The target, a thioesterase from Spirochaetota: MEKRYKTRIYYRDTDMGGVVYYGRYLEFLEIGRTEYIRDAGMSVQDLYEKHGIISPVIEVNVRYLRPARYDDEITISVQPEKITNVKIFIKYELFNQKGDLLCVAHTVNGSIDRESFRPVRFPDEFLALWKQT

The starting binder, a nanobody: QVQLVESGGGLAQAGGSLRLSCAASGRTSGILIMAWFRQPPGKEREFVAAGSAISDNTYYADSVKGRFTISRDNAKNTVYLQMNSLKPEDTAVYYCAAMGPFAPSPDGFFGYWGQGTQVTVSS

Co-folded model of the target and the binder:
């Protein structure tokens, strides 16, 4: 199920011309993904502390369509597309306050044991949260 | 299509420091995570540290946390391992590894590995 989150562009996010650095967009994706997981009932911290699992981005594709600028309010659309025992595929769309599509992105996030840094199955509780949508 | 070359290994005294470097070359644009693993004499290879290529996130094995620091220079496609407060049990061959999308591995994540560099810590 798609969910939407908001954040605001501050001048620390931009170059001298007020245009958002391309690397900052990846942080917007992380904000959306993190809040999606929290809203579903399990925080990233819970996954780490209770299950010993981290979920890094192992693939990313970003298509930049229109620049974000200082003082824009960004809506981050997060839509899970596919989940396996060890990977989650997520689509993102970013919009400004006028509804313009700024960016389309995809990530694949893996399930990694925090101590061995090897792939492990996501906990069943976590998988169930993503399947409710 | 990615080559990883480690350097900076050698001999150190207990309590000393060493800094390892891993330079990535070739088709590096898809690398998302770079990591250090080590193989102590007679033991299986074990995780040491990892860093994201796209964020400030870093990860450490418990045995090195607080003593080792991973960092990177994105312009040079190079990751570093600063090893402080070295102990004899840190003696190992240290391997650089990279997670990329073109490495068909049964384990699924790290498909590119360096040749390793020896670190020896004497008391």
């Amino acid at each position: 199920m798609e969910k939407r989150y908001k954040t605001r562009i501050y001048y620390r996010d931009t170059d001298m011309g007020g245009v958002v650095y391309y690397g900052r967009y990846l942080e917007f994706l992380e904000i959306g993904r993190t809040e999606y997981i929290r809203d579903a009932g399990m925080s990233v911290q819970d996954l780490y502390e209770k299950h010993g699992i981290i979920s890094p981005v192992i693939e990313v594709n970003v298509r930049y369509l229109r620049p974000a600028r200082y003082d824009d309010e960004i809506t981050i659309s997060v839509q899970p597309e596919k989940i396996t025992n060890v990977k989650i595929f997520i689509k993102y769309e970013l919009f400004n306050q006028k509804g313009d599509l700024l960016c389309v992105a995809h990530t694949v996030n893996g399930s990694i044991d925090r101590e061995s840094f090897r792939p492990v199955r996501f906990p069943d509780e976590f998988l169930a949260l993503w399947k409710q949508t | 299509q990615v080559q990883l070359v480690e350097s900076g290994g050698g001999l150190a005294q207990a309590g000393g420091s060493l800094r390892l470097s891993c330079a990535a070359s070739g088709r590096t644009s898809g690398i998302l995570i770079m990591a250090w693993f080590r193989q102590p004499p007679g033991k299986e290879r074990e995780f040491v540290a990892a860093g994201s290529a796209i964020s400030d996130n870093t990860y450490y094995a418990d045995s090195v946390k607080g003593r080792f620091t991973i960092s990177r220079d994105n312009a040079k496609n190079t990751v570093y391992l600063q090893m402080n407060s070295l102990k004899p049990e840190d003696t190992a061959v240290y391997y650089c590894a990279a997670m990329g999308p073109f490495a068909p591995s049964p384990d699924g994540f790290f498909g590119y590995w360096g040749q390793g560099t020896q670190v020896t810590v004497s008391s």

The site is largely hydrophobic. It combines a stretch of the target from Ile54 to Val60, which runs from loop into strand, with a loop carrying Ile112, Glu115, Phe117 and Pro119. Binder residues Ile33, Phe47, Ala50, Tyr59 and Phe110 surround target Phe117, while binder Leu32, Met99 and Phe109 meet target Ile58.

All structures and outcomes here are computed, and none has been tested experimentally. Numbering is sequential along each chain and follows no antibody scheme. Every mutation is in the binder, and each mutant is built on and compared with the best design so far, called the reference.

## Mutant 1: positions 32, 59 and 110

Glutamate in place of Leu32, histidine in place of Tyr59 and leucine in place of Phe110 give a large predicted loss. In the reference, Leu32 lies against target Ile58 and Glu59, and both aromatic residues touch target Phe117. The mutant cannot be placed reliably. Charge repulsion from target Glu59 and poorer packing are both plausible causes.

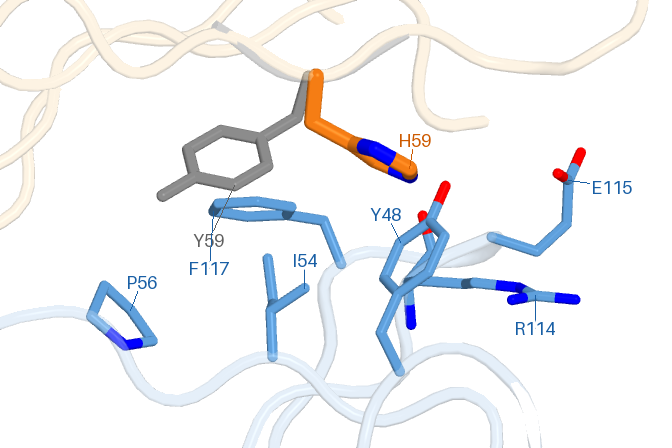
Histidine (orange) in place of Tyr59 (gray), laid onto the reference pose, with target residues including Ile54 and Phe117 in blue. Only one of the repeated predictions is pictured each time, with dashes for its possible hydrogen bonds; the text follows the consensus of the predictions, so the two can differ.

## Mutant 2: positions 32, 33 and 109

With glycine in place of Leu32, proline in place of Ile33 and leucine in place of Phe109, the predicted loss is large. The original side chains together cover target Pro56, Ile58, Glu59, Ile112, Phe117 and Pro119. No dependable pose emerges, perhaps because hydrophobic surface is removed while glycine and proline reshape CDR1.

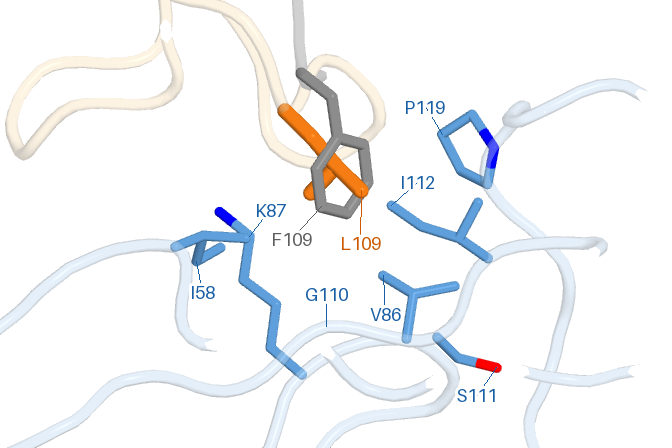
Leucine in place of Phe109, with target Ile58, Ile112 and Pro119.

## Mutant 3: positions 33 and 59

Leucine in place of both Ile33 and Tyr59 brings a large predicted loss. Both original residues touch target Phe117, and the mutant's placement is uncertain. Leucine is hydrophobic too, so shape probably matters here.

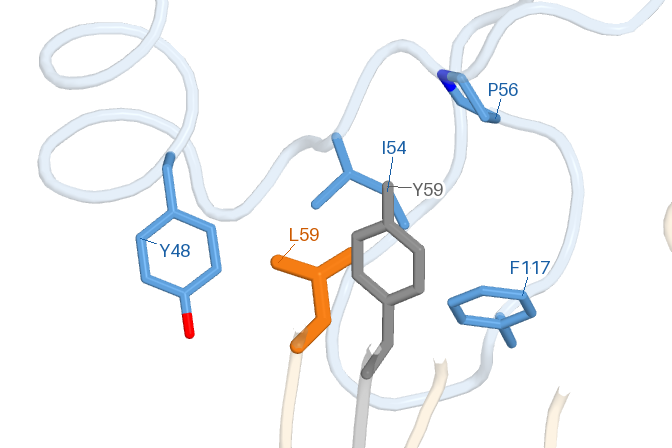
Leucine in place of Tyr59, with target Ile54, Pro56 and Phe117.

## Mutant 4: positions 102 and 104

Glycine in place of Phe102 and threonine in place of Pro104 yield a predicted gain. Neither CDR3 position holds a steady target contact before or after, so direct contacts do not explain it. This mutant becomes the reference.

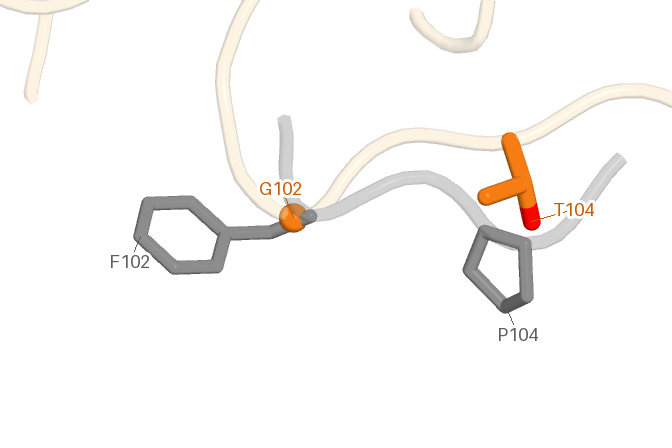
Glycine in place of Phe102 and threonine in place of Pro104, with no target residue near enough to draw.

## Mutant 5: position 59

Arginine in place of Tyr59 causes a large predicted loss. This CDR2 position still touches target Ile54 and Phe117. However, binder Asp62 loses its backbone hydrogen bond to target Glu115, and binder Lys65 its hydrogen bond to target Tyr48. A flexible, charged chain may support this edge of the interface less well than a ring.

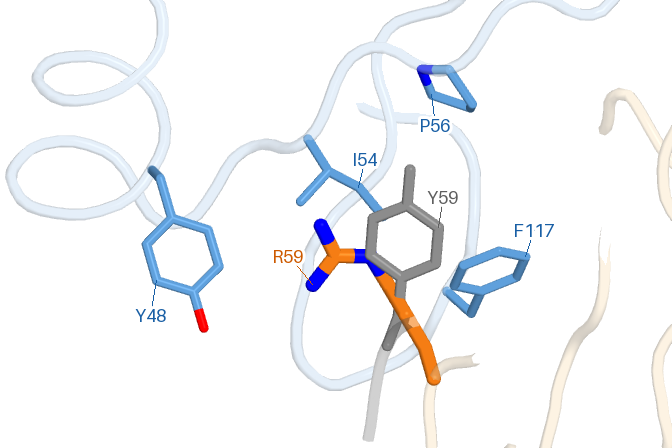
Arginine in place of Tyr59, with target Tyr48, Ile54 and Phe117.

## Mutant 6: positions 50 and 107

Leucine in place of Ala50 and threonine in place of Asp107 lead to a large predicted loss. Ala50 sits against target Phe117, whereas Asp107 only grazes target Arg118 and Pro119 in the reference. The mutant has no reliable pose. Leucine may crowd the target's ring, though removing a negative charge near arginine could also contribute.

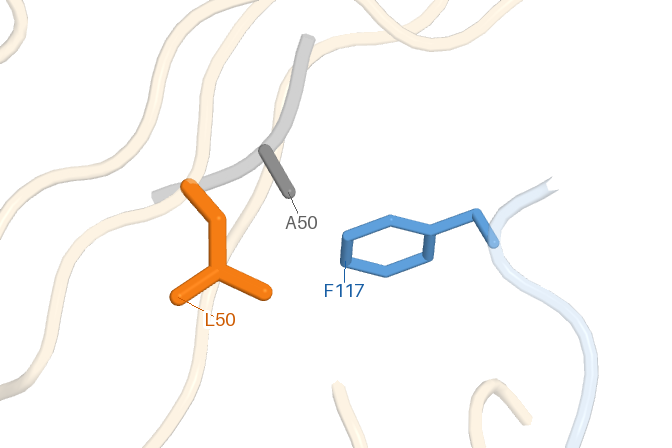
Leucine in place of Ala50, with target Phe117.

## Mutant 7: position 109

Tryptophan in place of Phe109 leaves the prediction essentially unchanged. The larger ring keeps target Ile58, Ile112 and Pro119 and also reaches target Val86, Lys87 and Gly110. There is apparently room here, but more contact need not make a better design. The reference keeps phenylalanine.

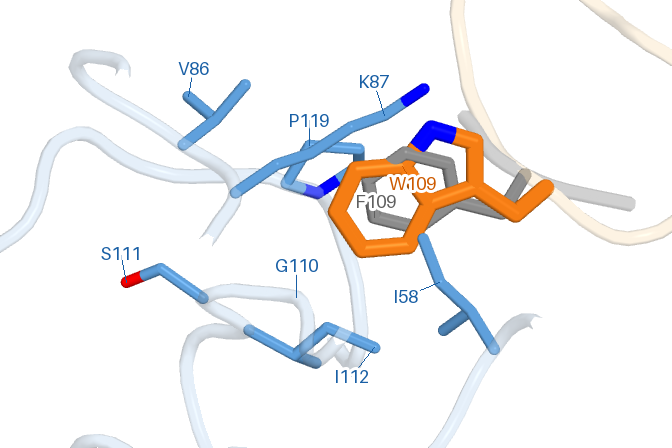
Tryptophan in place of Phe109, with target Ile58, Val86, Lys87, Ile112 and Pro119.

## Mutant 8: positions 57 and 59

Phenylalanine in place of both Asn57 and Tyr59 produces a predicted loss. Position 57 gives up a faint contact with target Glu30. Phe59 still meets target Ile54 and Phe117, yet the binder's hydrogen bonds to target Glu115 and Tyr48 disappear, as with arginine. The tyrosine hydroxyl may matter, but the paired mutation prevents a firm conclusion.

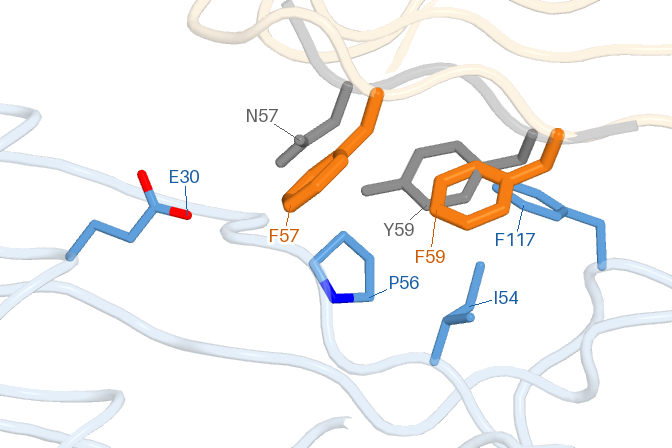
Phenylalanine in place of Asn57 and Tyr59, with target Glu30, Ile54 and Phe117.

## Mutant 9: position 32

Methionine in place of Leu32 is predicted to be about neutral. It retains target Ile58 and Glu59 and extends to target Val60. Either hydrophobic chain seems to suit this strand, and leucine stays in the reference.

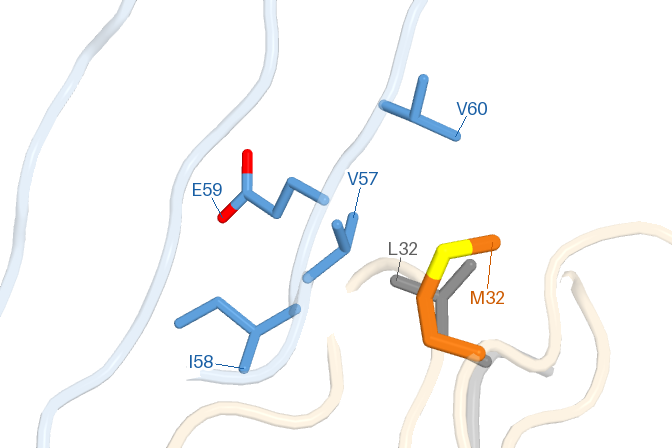
Methionine in place of Leu32, with target Val57 through Val60.

## Mutant 10: positions 32, 59 and 109

Histidine in place of both Leu32 and Tyr59, with isoleucine in place of Phe109, results in a large predicted loss. His32 touches target Val60 instead of Ile58 and Glu59, while Ile109 keeps the old ring's partners. His59 retains its packing and hydrogen-bonds to the backbone of target Arg114, but binder Asp62 parts from target Glu115. The new contacts apparently fail to make up for the old ones.

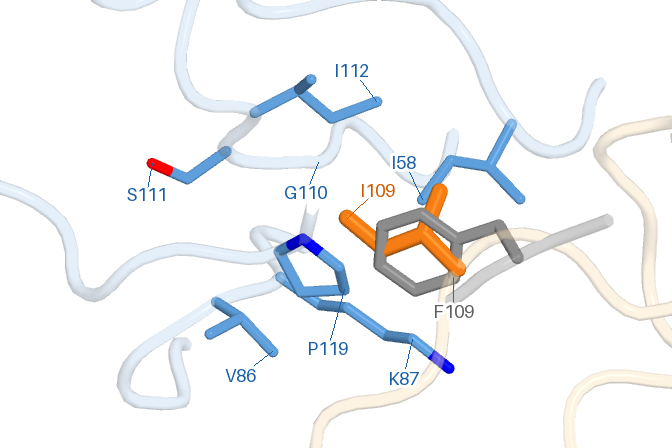
Isoleucine in place of Phe109, with target Ile58, Gly110, Ile112 and Pro119.

## Mutant 11: positions 50 and 54

For valine in place of Ala50 and methionine in place of Ile54, a large loss is predicted. In the reference, binder Ile54 rests on target Leu26 and Val57, and Ala50 on target Phe117. The mutant's pose is unresolved. Crowding at position 50 would fit both this result and mutant 6, although neither isolates it.

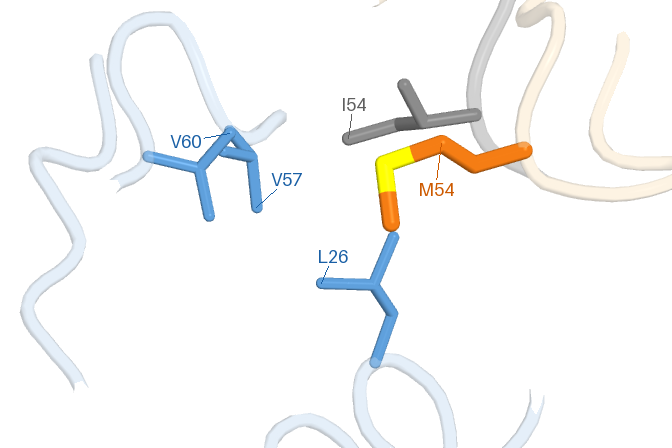
Methionine in place of binder Ile54, laid onto the reference pose, with target Leu26, Val57 and Val60.

## Mutant 12: position 99

Leucine in place of Met99 gives a predicted gain. Either side chain contacts target Ile58, and binder Phe109 now also reaches target Phe117. The shorter, branched leucine may let CDR3 settle more snugly on this hydrophobic patch. It is carried into the reference.

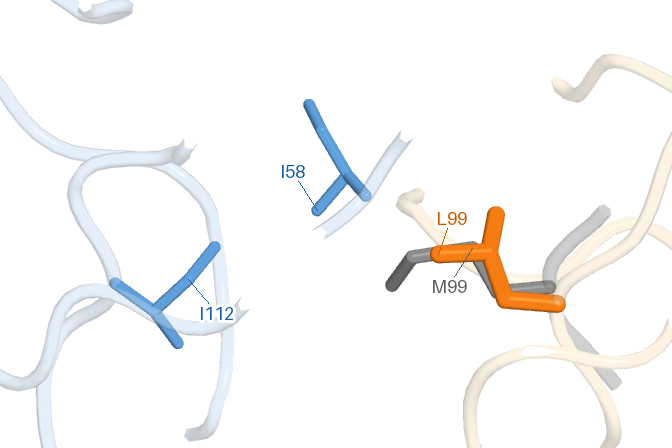
Leucine in place of Met99, with target Ile58 and Ile112.

## Mutant 13: positions 33, 53 and 99

Alanine in place of Ile33, proline in place of Ala53 and glutamine in place of Leu99 add up to a large predicted loss. Ile33 covers target Pro56 and Phe117, Leu99 covers target Ile58, and Ala53 has no steady partner. Without a trustworthy pose, lost packing, a polar group on a hydrophobic patch and a distorted CDR2 all remain possible causes.

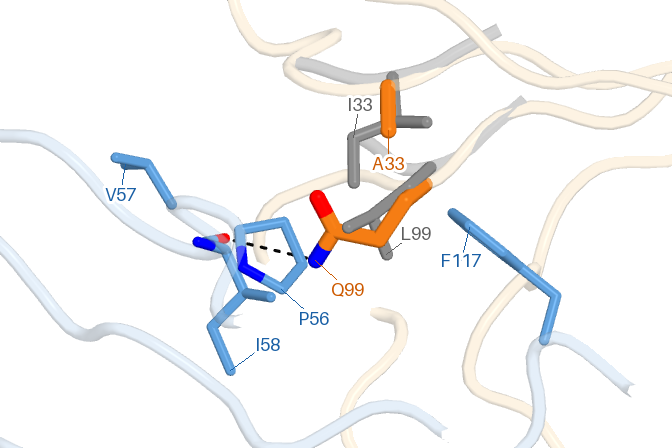
Alanine in place of Ile33 and glutamine in place of Leu99, with target Pro56, Ile58 and Phe117.

## Mutant 14: positions 30, 33 and 101

With serine in place of Gly30, methionine in place of Ile33 and asparagine in place of Pro101, the result is a predicted gain. Position 30 still has no steady contact, and Met33 keeps target Phe117 but leaves target Pro56. Asn101 makes a new hydrogen bond to the backbone of target Val60, and binder Gly102 now bonds backbone to backbone with target Ile58. Replacing proline may free CDR3 to pair with the strand, though no single mutation can be credited. All three enter the reference.

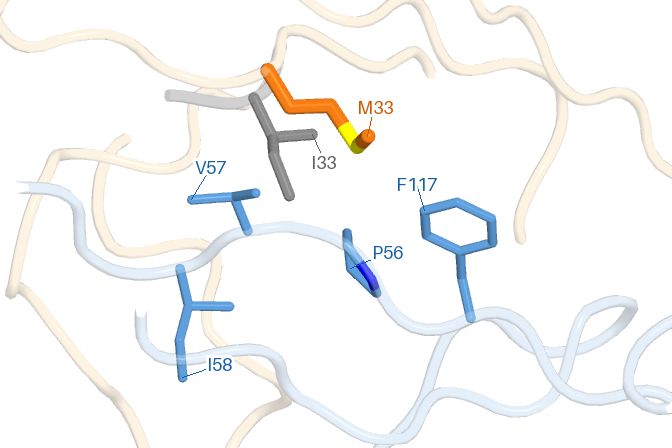
Methionine in place of Ile33, with target Pro56, Ile58 and Phe117.

## Mutant 15: position 59

Leucine in place of Tyr59, now on its own, brings a predicted loss. It touches target Tyr48 as well as Ile54 and Phe117. However, binder Met33 loses target Phe117, binder Phe47 loses target Ser116, and the hydrogen bond to target Glu115 goes again. Tyrosine seems to help seat its neighbours against this loop.

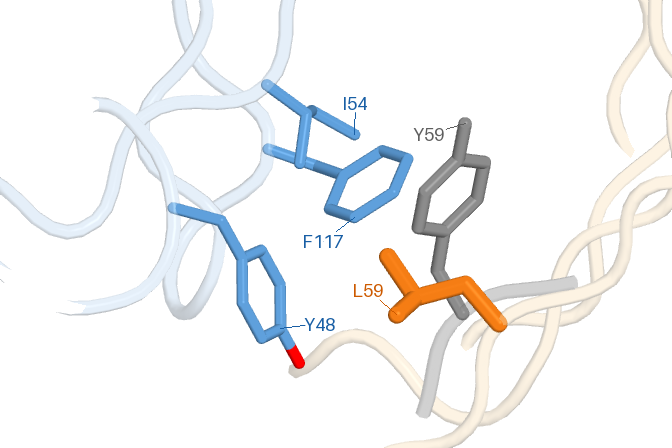
Leucine in place of Tyr59, with target Tyr48, Ile54 and Phe117.

## Mutant 16: positions 55, 99 and 110

Glutamine in place of Ser55, tyrosine in place of Leu99 and leucine in place of Phe110 produce a large predicted loss. Position 55 only brushes the target either way. Tyr99 lies on target Ile58 and hydrogen-bonds to its backbone, but the bond from binder Gly102 vanishes, and Leu110 no longer reaches target Phe117. Disturbed strand pairing and thinner packing may both contribute.

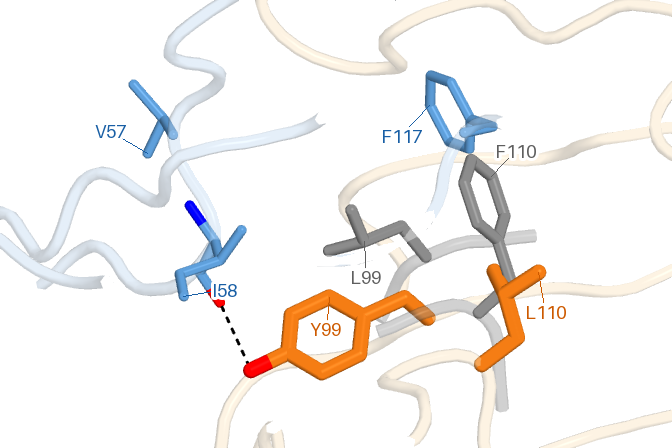
Tyrosine in place of Leu99 and leucine in place of Phe110, with target Val57, Ile58 and Phe117.

## The resulting design

The best design overall is mutant 14: QVQLVESGGGLAQAGGSLRLSCAASGRTSSILMMAWFRQPPGKEREFVAAGSAISDNTYYADSVKGRFTISRDNAKNTVYLQMNSLKPEDTAVYYCAALGNGATSPDGFFGYWGQGTQVTVSS

It carries Ser30, Met33, Leu99, Asn101, Gly102 and Thr104. Together they give a large predicted gain over the start, with a confidently modelled interface.

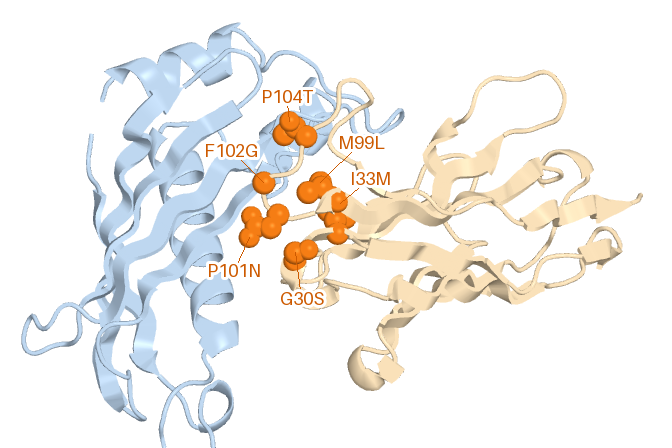
The whole final complex, target pale blue and binder pale orange, with side chains that differ from the start as orange spheres.

The predictions favor hydrophobic cover for target Phe117 and Ile58. Around the first, the binder places Met33, the rings of Phe37, Phe47, Tyr59 and Phe110, and the small Ala50. Against the second, they favor leucine at binder position 99, leucine or methionine at 32, and phenylalanine or tryptophan at 109. Binder Ile54 extends the patch to target Leu26 and Val57.

The favored design also hydrogen-bonds to the target strand through binder Asn101 and Gly102, and to target Glu115 through binder Asp62. The clearest change to avoid is replacing binder Tyr59. Combined mutants also argue, less directly, against enlarging Ala50, shrinking the side chains at 33, 109 or 110, and putting polar groups at 32 or 99.